Antibody side chains against a helical site on a bacterial aminotransferase

A helix that mixes small hydrophobic side chains with charged ones poses a chemical problem: a binder has to cover the nonpolar surface without stranding the charges away from water. The site here was such a helix, with neighbouring strands and loops, on a bacterial aminotransferase class I/classII domain-containing protein. The binder was an antibody Fv. All structures and outcomes described here are model predictions, untested by experiment.

Target sequence: MGVRTWPSATNFLLIGLGDRDAHEVRSRMKARGVGVRAFPDLPVAGSAIRLTLGPAVVNDRVLAVLEEVLA

Starting Fv: VH: QVQLQQSGAELAKPGASVNLSCKASGYTFTDYFMHWVKQRPGQGLEWIGYISPYDGFTSYNQQFKDKATLTADKSSSTAYMQLSRLTYEDSSVYYCARFRGYIPISENDVDVWGTGTTVTVSS VL: DVLMTQIPLSLPVSLGDQASISCRSSQNLLFLGLFDILEWYLQKPGQSPKLLIYKASNRASGVPDRFSGSGSGTDFTLKISRVEAEDLGVYYCFQSRPTSPTFGSGTKLEIK

Predicted complex (target, then binder):
């Protein structure tokens, strides 16, 4: 799996993907009905996706889809 | 302050159905899944399923898929579980519970359990 | 389904003893490589279950520091450093994967 997270003062979560392609991860998540924003090469985080935080029911579903995509 | 109030004890005959309720207060009902858990007398806990009051999405333990039906009413902040085609094996205490999310959305993101509803299936 | 095996099923202790409860999962619970989706609950007689430990090792609010959780992946342990009378009841591990959450079989902690 090998993902990382960074703290945020806003209502989003930035998730580092290691050596996985952010655009590919976003595409696979979109195929499962979940939208996130992809950043292929951030200064510190590298390949990353950003999810906007919402109700716990939404956040937990997004993370479950991410686990599926990264398996 | 966060509370889950469950409906009272049910006595039913084999083959009947019952409806159990779980009224939430002290938090935004649509923000969290509502889980249901079975416990037979002197036995362990069995996860039944959950419902998202946000959009009505449900997920069930395969063993309960043909036994339990979960619904939620946003306007009354109440989750419901119908148990159908009751057998003696359905005699149990049934809990509703709001579990923590993976990502806390407030500092007070904690588990909350109802007090349980006893269902007794008897001739 | 994810099988959760607890050992022992019954654990008689004297007050002040250490207690140790094991939980094994049939699947790896390290979610996203970040945290284990493993919880510990205590159910005291006549009460609803209460959360003790979340994400394998984090004590829930109000839980005394004599309770500690450890382990990762498939093998987890709950320890009580000095058992008190209020610790009696049944302890459950719980894996909280969204698609198939499951409870362990339970461990009854009782005084001898």
């Amino acid at each position: 799996m090998g993902v990382r997270t960074w703290p945020s003062a806003t209502n989003f979560l930035l998730i580092g993907l290691g050596d996985r392609d952010a655009h590919e991860v976003r595409s696979r998540m979109k195929a499962r009905g979940v939208g996130v924003r992809a950043f292929p090469d951030l200064p510190v985080a590298g390949s990353a996706i950003r999810l906007t935080l919402g109700p716990a029911v939404v956040n937990d579903r997004v993370l479950a889809v991410l686990e599926e995509v990264l398996a | 302050q966060v509370q889950l109030q469950q409906s009272g004890a049910e006595l039913a005959k084999p083959g009947a159905s019952v409806n159990l309720s779980c009224k939430a207060s002290g938090y935004t009902f649509t923000d969290y899944f509502m889980h249901w858990v079975k416990q037979r007398p002197g036995q362990g806990l069995e996860w039944i399923g959950y419902i998202s009051p946000y959009d009505g999405f449900t997920s069930y333990n395969q063993q309960f898929k043909d036994k339990a039906t979960l619904t939620a009413d946003k306007s009354s902040s109440t989750a419901y579980m119908q148990l159908s085609r009751l057998t003696y094996e359905d005699s149990s205490v049934y809990y509703c519970a709001r579990f923590r999310g993976y990502i806390p959305i407030s500092e007070n993101d904690v588990d909350v359990w109802g007090t349980g509803t006893t269902v007794t299936v008897s001739s | 389904d994810v099988l959760m095996t607890q050992i022992p099923l019954s654990l008689p202790v004297s007050l002040g003893d250490q207690a140790s409860i094991s939980c094994r999962s049939s699947q790896n619970l390290l979610f996203l490589g970040l945290f284990d989706i493993l919880e510990w609950y205590l159910q005291k007689p006549g009460q609803s279950p209460k959360l003790l430990i979340y994400k394998a090792s984090n004590r829930a609010s109000g839980v005394p520091d004599r309770f500690s959780g450890s382990g990762s992946g498939t093998d987890f342990t709950l320890k009580i450093s000095r058992v008190e009378a209020e610790d009696l009841g049944v302890y459950y591990c719980f894996q909280s994967r969204p698609t198939s959450p499951t409870f362990g079989s339970g461990t009854k902690l009782e005084i001898k």

Numbering runs sequentially along each chain rather than following an antibody scheme. Binder residues carry VH or VL, and unprefixed residues belong to the target.

At the start, VH CDR-H1 and CDR-H2 covered P55 to V58, at the beginning of the helix. CDR-H3 reached A56, D60, L53 and L63. VL lay farther along, against A64, L66 and E67, and also touched V3 and T5. Each mutant was made from the best design so far and compared with it.

The first mutant, VH D31M, was predicted to show weaker binding than the starting design. In CDR-H1, methionine rested on P55 and kept the backbone hydrogen bonds to A56 and V57, just as aspartate had. The contacts did not explain the decline, and aspartate stayed.

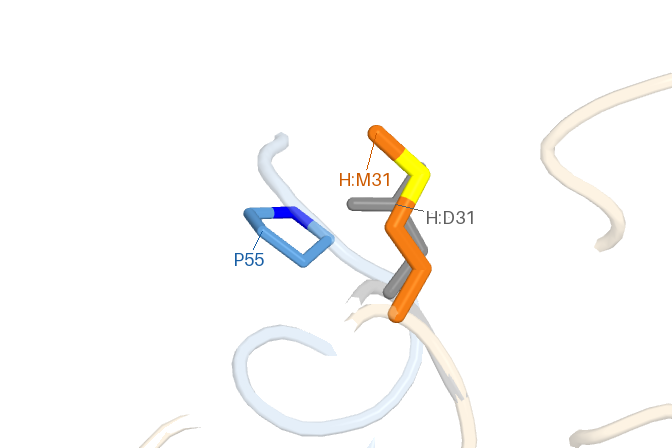
VH D31M beside P55, with the old side chain in gray, the new one in orange and target residues in blue. Dashes in these pictures mark polar contacts in a single prediction; some don't hold up in repeat predictions, and the text doesn't count them.

Following VH Y54L and VL R97K, the binder was predicted to bind more strongly. In CDR-H2, tyrosine had spread over P55, V57 and V58, whereas leucine touched only V57. In CDR-L3, lysine gave up the arginine's salt bridge to E67, while VL L32 gained a backbone hydrogen bond to that residue. Neither the broad aromatic contact nor the ion pair seemed essential. Both replacements were carried forward, their separate effects unknown.

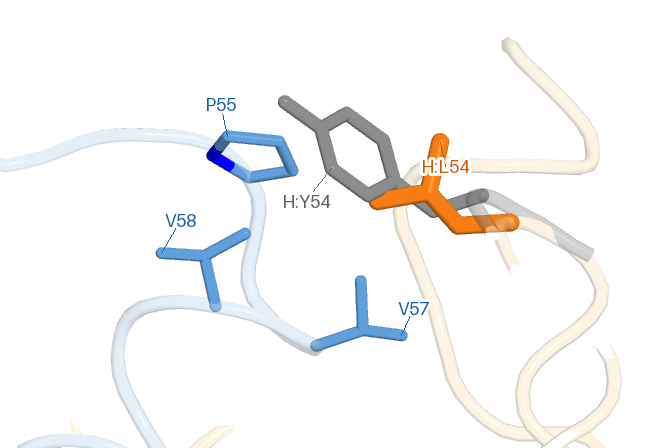
VH Y54L with P55, V57 and V58.

For VH Y32R, L54K, G101F and I105L together, the model expected binding to fall sharply. No reliable complex emerged. The original residues had lain against P55, A56 and V57, with VH G101 just grazing A56 and D60. Added charge over nonpolar surface, or a ring in place of glycine, could have been responsible. The set was dropped.

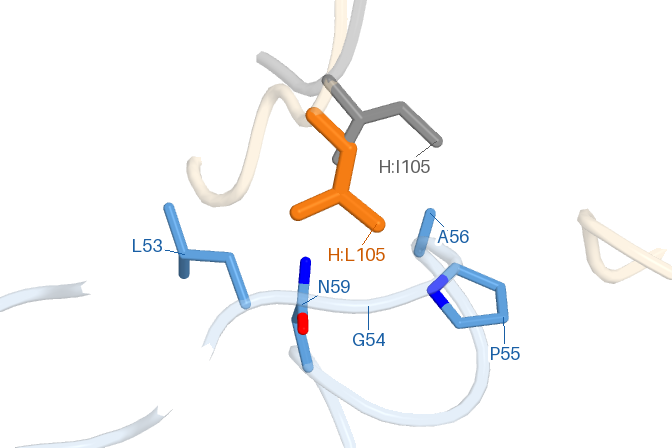
VH I105L overlaid on the earlier design's pose, near L53, P55 and A56.

VH F33R with I103Y gave what was likely a much poorer binder, and was discarded. The model could not place it with confidence. The CDR-H1 phenylalanine had covered V57, and the CDR-H3 isoleucine had fitted against L13, L53 and L63, so two hydrophobic contacts had been altered at once.

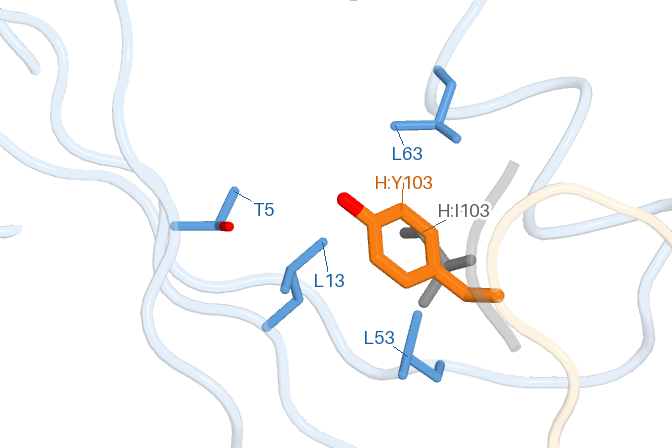
VH I103Y with T5, L13, L53 and L63.

As a result of VH F33R and F57Y, predicted affinity decreased steeply. The binding geometry was again uncertain. VH F57 in CDR-H2 had made no lasting contact, so suspicion fell on the arginine shared with the previous mutant, at least in this background. Neither replacement was kept.

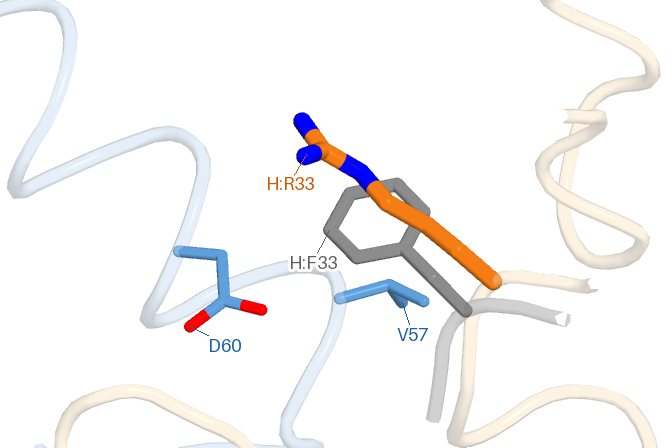
VH F33R with V57 and D60.

Modelled binding for VH F57Y with I105R seemed stronger than for the best design so far. Tyrosine now lay against R61, where a ring with a polar edge plausibly suited the arginine. In CDR-H3, VH R105 leaned on L53, whereas isoleucine had touched P55. VL L32 lost its backbone hydrogen bond to E67. The pair was adopted, with the credit undivided.

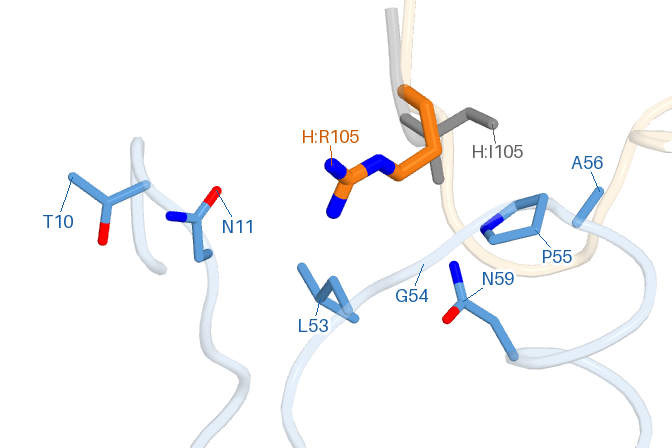
VH I105R with L53, G54, P55 and A56.

The mutant combining VH D31M and Y32V with VL L34Y and P98I was expected to show far weaker binding. It had no dependable pose and was set aside. The replacements disturbed contacts across the site: P55 to V57 under CDR-H1, V3 to T5 under VL L34, and A64 under VL P98. Only VH D31M had been tried alone, and unfavorably.

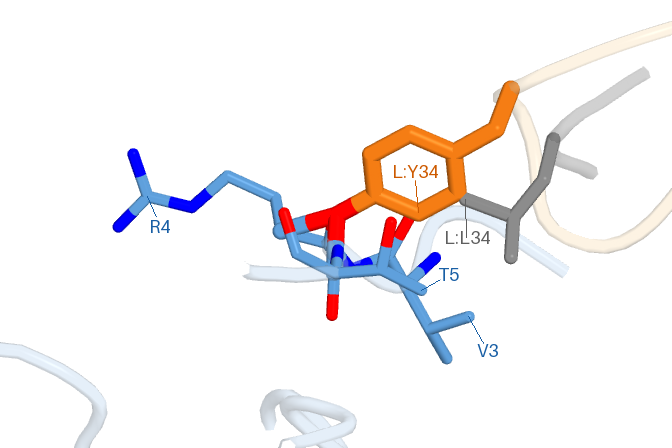
VL L34Y with V3, R4 and T5.

Following VH Y57R and I103L, the binder was modelled as binding much more weakly. Arginine put a positive charge next to R61, where tyrosine had packed. Leucine still met L13 and L63 but no longer reached L53. Repulsion and a less complete hydrophobic fit were both plausible causes, and the pair was rejected.

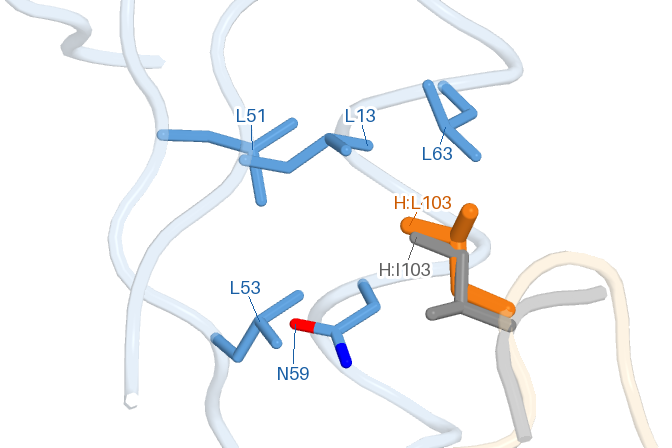
VH I103L with L13, L53 and L63.

For VH D31T, F33V and R105V with VL F31R, the model expected a large fall in binding. It found no convincing arrangement, and nothing was retained. Valine offered less reach than VH F33 had used for V57 and R61, or VH R105 for L53. The set also changed the residue on P55 and swapped the ring on L63 and E67 for a charge, leaving the cause unresolved.

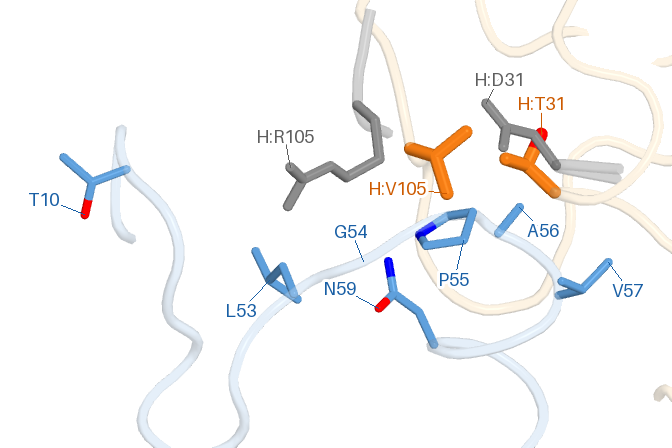
VH R105V and D31T overlaid on the earlier design's pose, near L53, P55, A56 and V57.

VH S52L, Y102F and R105K with VL L34N made a binder predicted to be far poorer. Its placement was uncertain, and it too was dropped. VH S52 had only brushed V57, so leucine may have lacked room. The other replacements altered residues lying on D60 and L63, on L53, and on V3 to T5, and could not be judged separately.

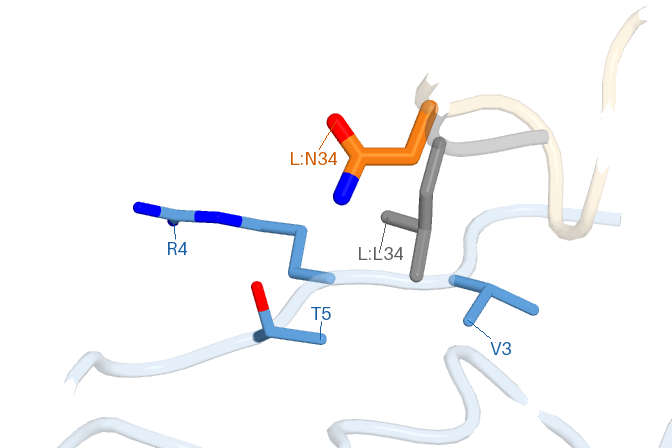
VL L34N overlaid on the earlier design's pose, near V3, R4 and T5.

As a result of VH I103Y alone, computed affinity decreased. Tyrosine kept the isoleucine's contacts with L13, L53 and L63 and added a backbone hydrogen bond to N59. These contacts gave no reason for the loss, and isoleucine remained.

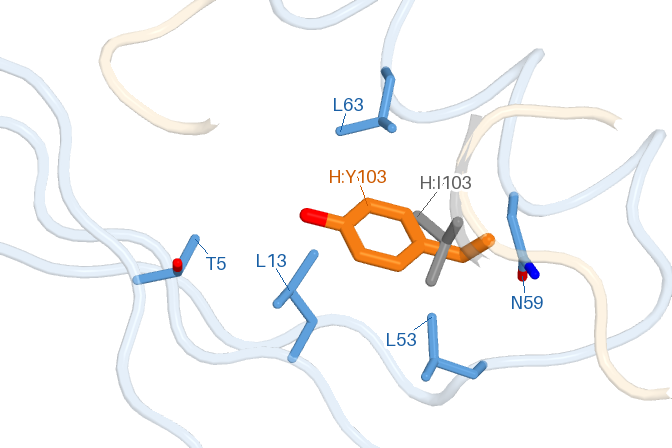
VH I103Y with L13, L53, N59 and L63.

With VH F33R and I103Y plus VL I37A and T99R, predicted binding strength seemed higher than for the best design so far. VH R33 left the phenylalanine's partners, V57 and R61, and formed a salt bridge with D60, which VH F99 now also touched. VH Y103 covered the three leucines and made its backbone hydrogen bond to N59. VL A37 made no steady contact, and VL R99 only skimmed E67 and E68. VL L34 exchanged R4 for I15, and VH R105 left L53.

All four were carried forward. The same VH pair had fared badly before, so its value apparently depended on context: the new VL replacements, the VH Y57 and R105 acquired since, or both. The smaller VL A37 may have let the loops settle differently.

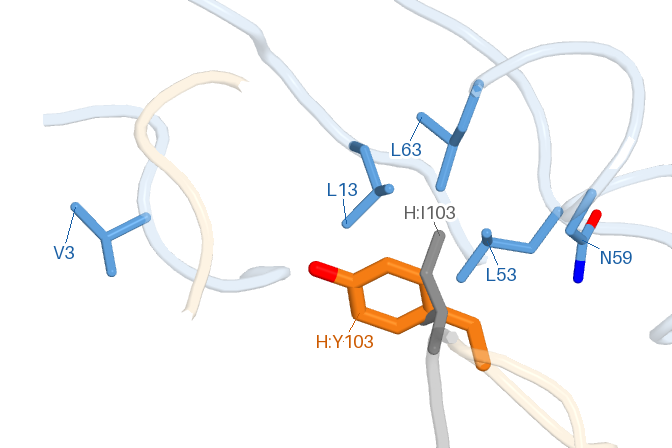
VH I103Y with V3, L13, L53, N59 and L63.

The VH Y103G and VL K97H mutant was predicted to show much weaker binding and was not kept. No credible pose was found. Glycine removed the whole side chain lying on L13, L53 and L63, whereas VL K97 had scarcely reached E67. The uncovered hydrophobic patch was the likelier cause, though it was not isolated.

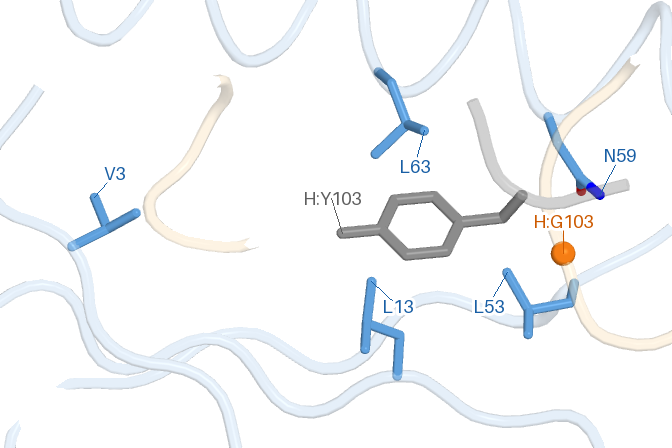
VH Y103G with L13, L53, N59 and L63.

Following VL F31Y alone, the binder was expected to bind far more weakly. In CDR-L1, the ring still lay on L63 and E67, and tyrosine added hydrogen bonds to E67 and the L63 backbone. Elsewhere, VH Y103 gained packing on N59, but VH Y57 lost R61 and VH F99 lost D60. Accommodating the hydroxyl may have shifted the Fv at a cost the new bonds could not repay. Phenylalanine stayed.

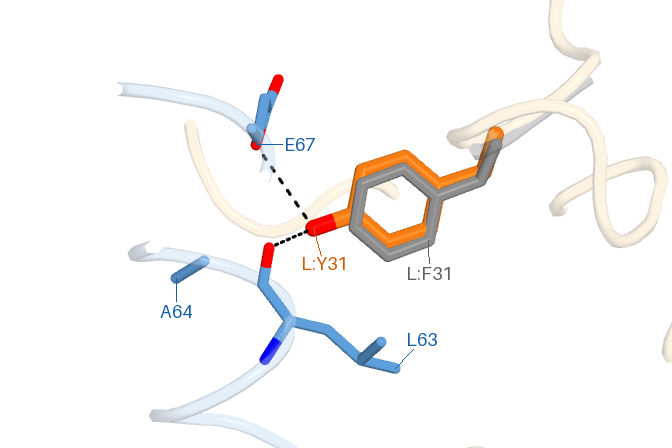
VL F31Y with L63, A64 and E67.

For VH L54N, the model expected binding to rise. Asparagine touched V57 as leucine had, while the salt bridge between VH R33 and D60 disappeared. The contacts did not account for the gain, although a small polar residue may suit a position that uses so little hydrophobic surface. This became the best design so far.

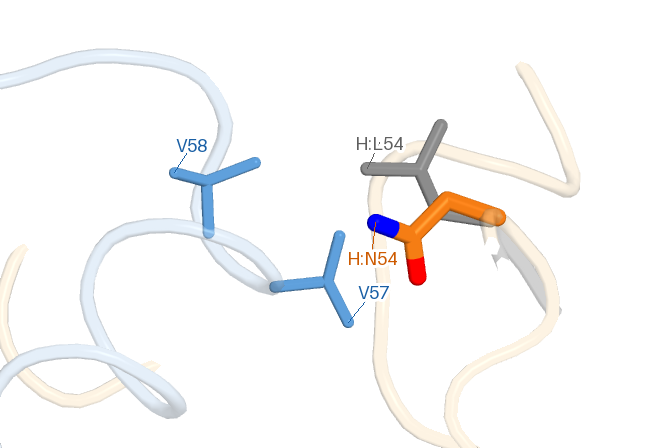
VH L54N with V57 and V58.

VH Y32V and Y102H with VL F31Y and R99H yielded what was likely a far poorer binder. Valine left A56 and only grazed V57, and VH H102 lost the tyrosine's hold on D60 and L63. VL H99, like arginine, hardly touched E67. VL Y31 again bonded to the L63 backbone, and again the VH Y57 and F99 contacts vanished, now along with the bond from VH Y103 to N59. A restored salt bridge to D60 and a hydrogen bond from VH R105 to the G54 backbone apparently could not compensate. The set was rejected.

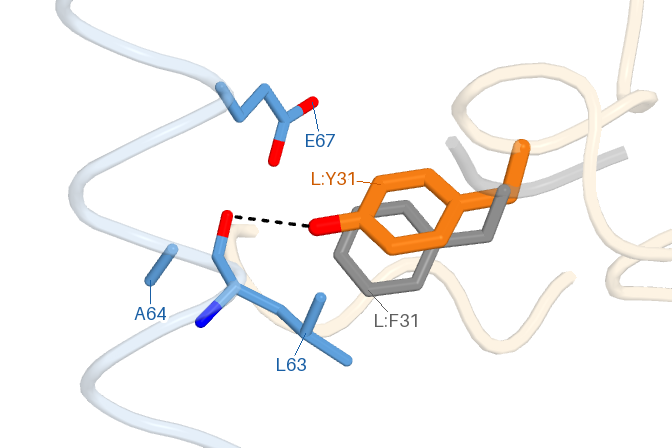
VL F31Y with L63, A64 and E67.

As a result of VL F31Y and L34I, modelled affinity decreased greatly. Isoleucine touched T5 and I15 in place of L13 and I15. Tyrosine hydrogen-bonded to E67, and VH Y57 and F99 once more lost R61 and D60. This repeated pattern pointed to the tyrosine and left the isoleucine's effect unclear. Neither was adopted.

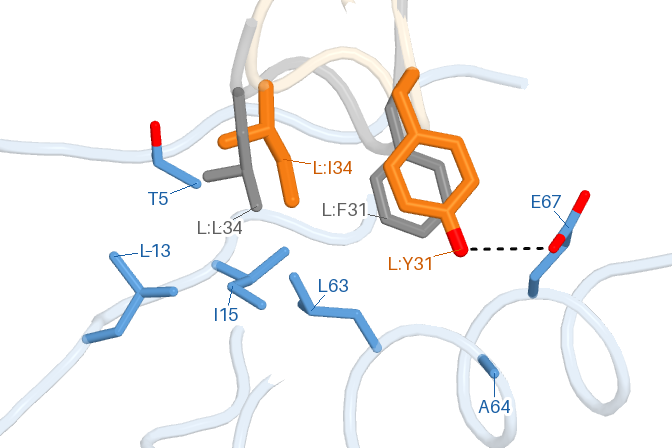
VL L34I and F31Y with T5, L13, I15, L63 and E67.

Computed binding for VH N54K with Y103S seemed far weaker than for the best design so far. Lysine lost V57 and only brushed V58. Serine abandoned L13, L53 and L63 and barely reached N59. VH Y102 moved onto L13 and N59, both it and VH F99 lost their packing on D60, and VL L32 left L63. The rearrangement suggested that a small residue could not support this part of the interface. Both were discarded.

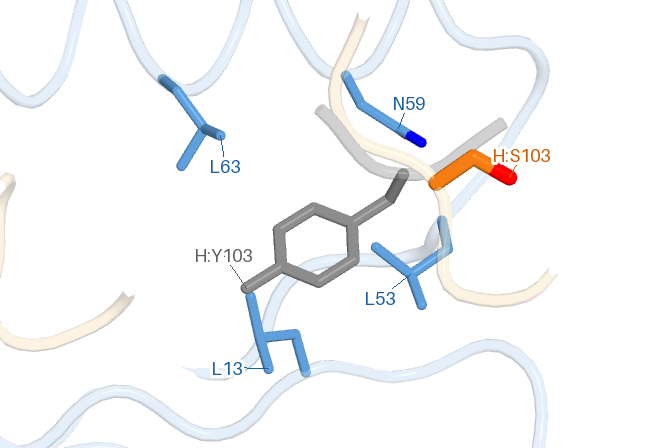
VH Y103S with L13, L53, N59 and L63.

The best design overall was therefore the one produced by VH L54N. Relative to the start, it carried VH F33R, Y54N, F57Y, I103Y and I105R, and VL I37A, R97K and T99R. It had a confidently modelled interface and was predicted to bind far better than the starting Fv.

Final Fv: VH: QVQLQQSGAELAKPGASVNLSCKASGYTFTDYRMHWVKQRPGQGLEWIGYISPNDGYTSYNQQFKDKATLTADKSSSTAYMQLSRLTYEDSSVYYCARFRGYYPRSENDVDVWGTGTTVTVSS VL: DVLMTQIPLSLPVSLGDQASISCRSSQNLLFLGLFDALEWYLQKPGQSPKLLIYKASNRASGVPDRFSGSGSGTDFTLKISRVEAEDLGVYYCFQSKPRSPTFGSGTKLEIK

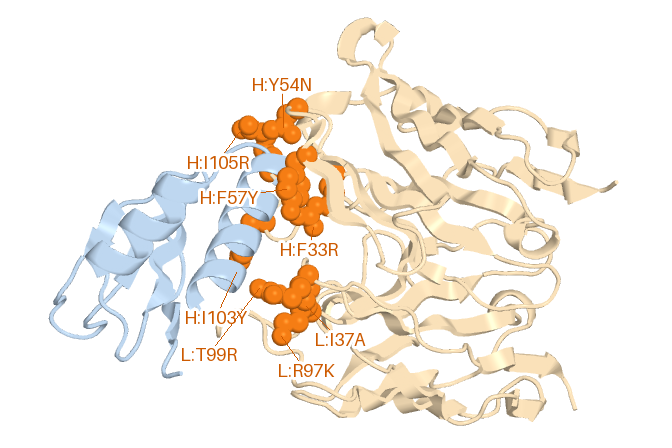
The whole final complex, with the target in pale blue, the binder in pale orange and side chains that differ from the start as orange spheres.

The predictions favored a large hydrophobic or aromatic side chain at VH 103, covering L13, L53 and L63. Isoleucine served early on, and tyrosine was favored only alongside other replacements. The rest of this nonpolar surface was covered by VH Y102 and VL F31, L32 and L34, with VL P98 on A64. At the start of the helix, the preferred arrangement kept VH D31 with its backbone bonds to A56 and V57, VH Y32 on A56, and the small, neutral VH N54 on V57. Among the charged residues, D60 was met by VH F99, Y102 and, in a suitable background, R33, while R61 was met by the neutral ring of VH Y57.

The predictions argued most directly against tyrosine at VL 31 and, less strongly, methionine at VH 31. Glycine or serine at VH 103 and a positive charge facing R61 also looked unfavorable, though only combined mutants tested them. Extra hydrogen bonds and salt bridges were poor guides to predicted binding, and the favored designs kept the leucine patch covered while staying in contact with D60 and R61.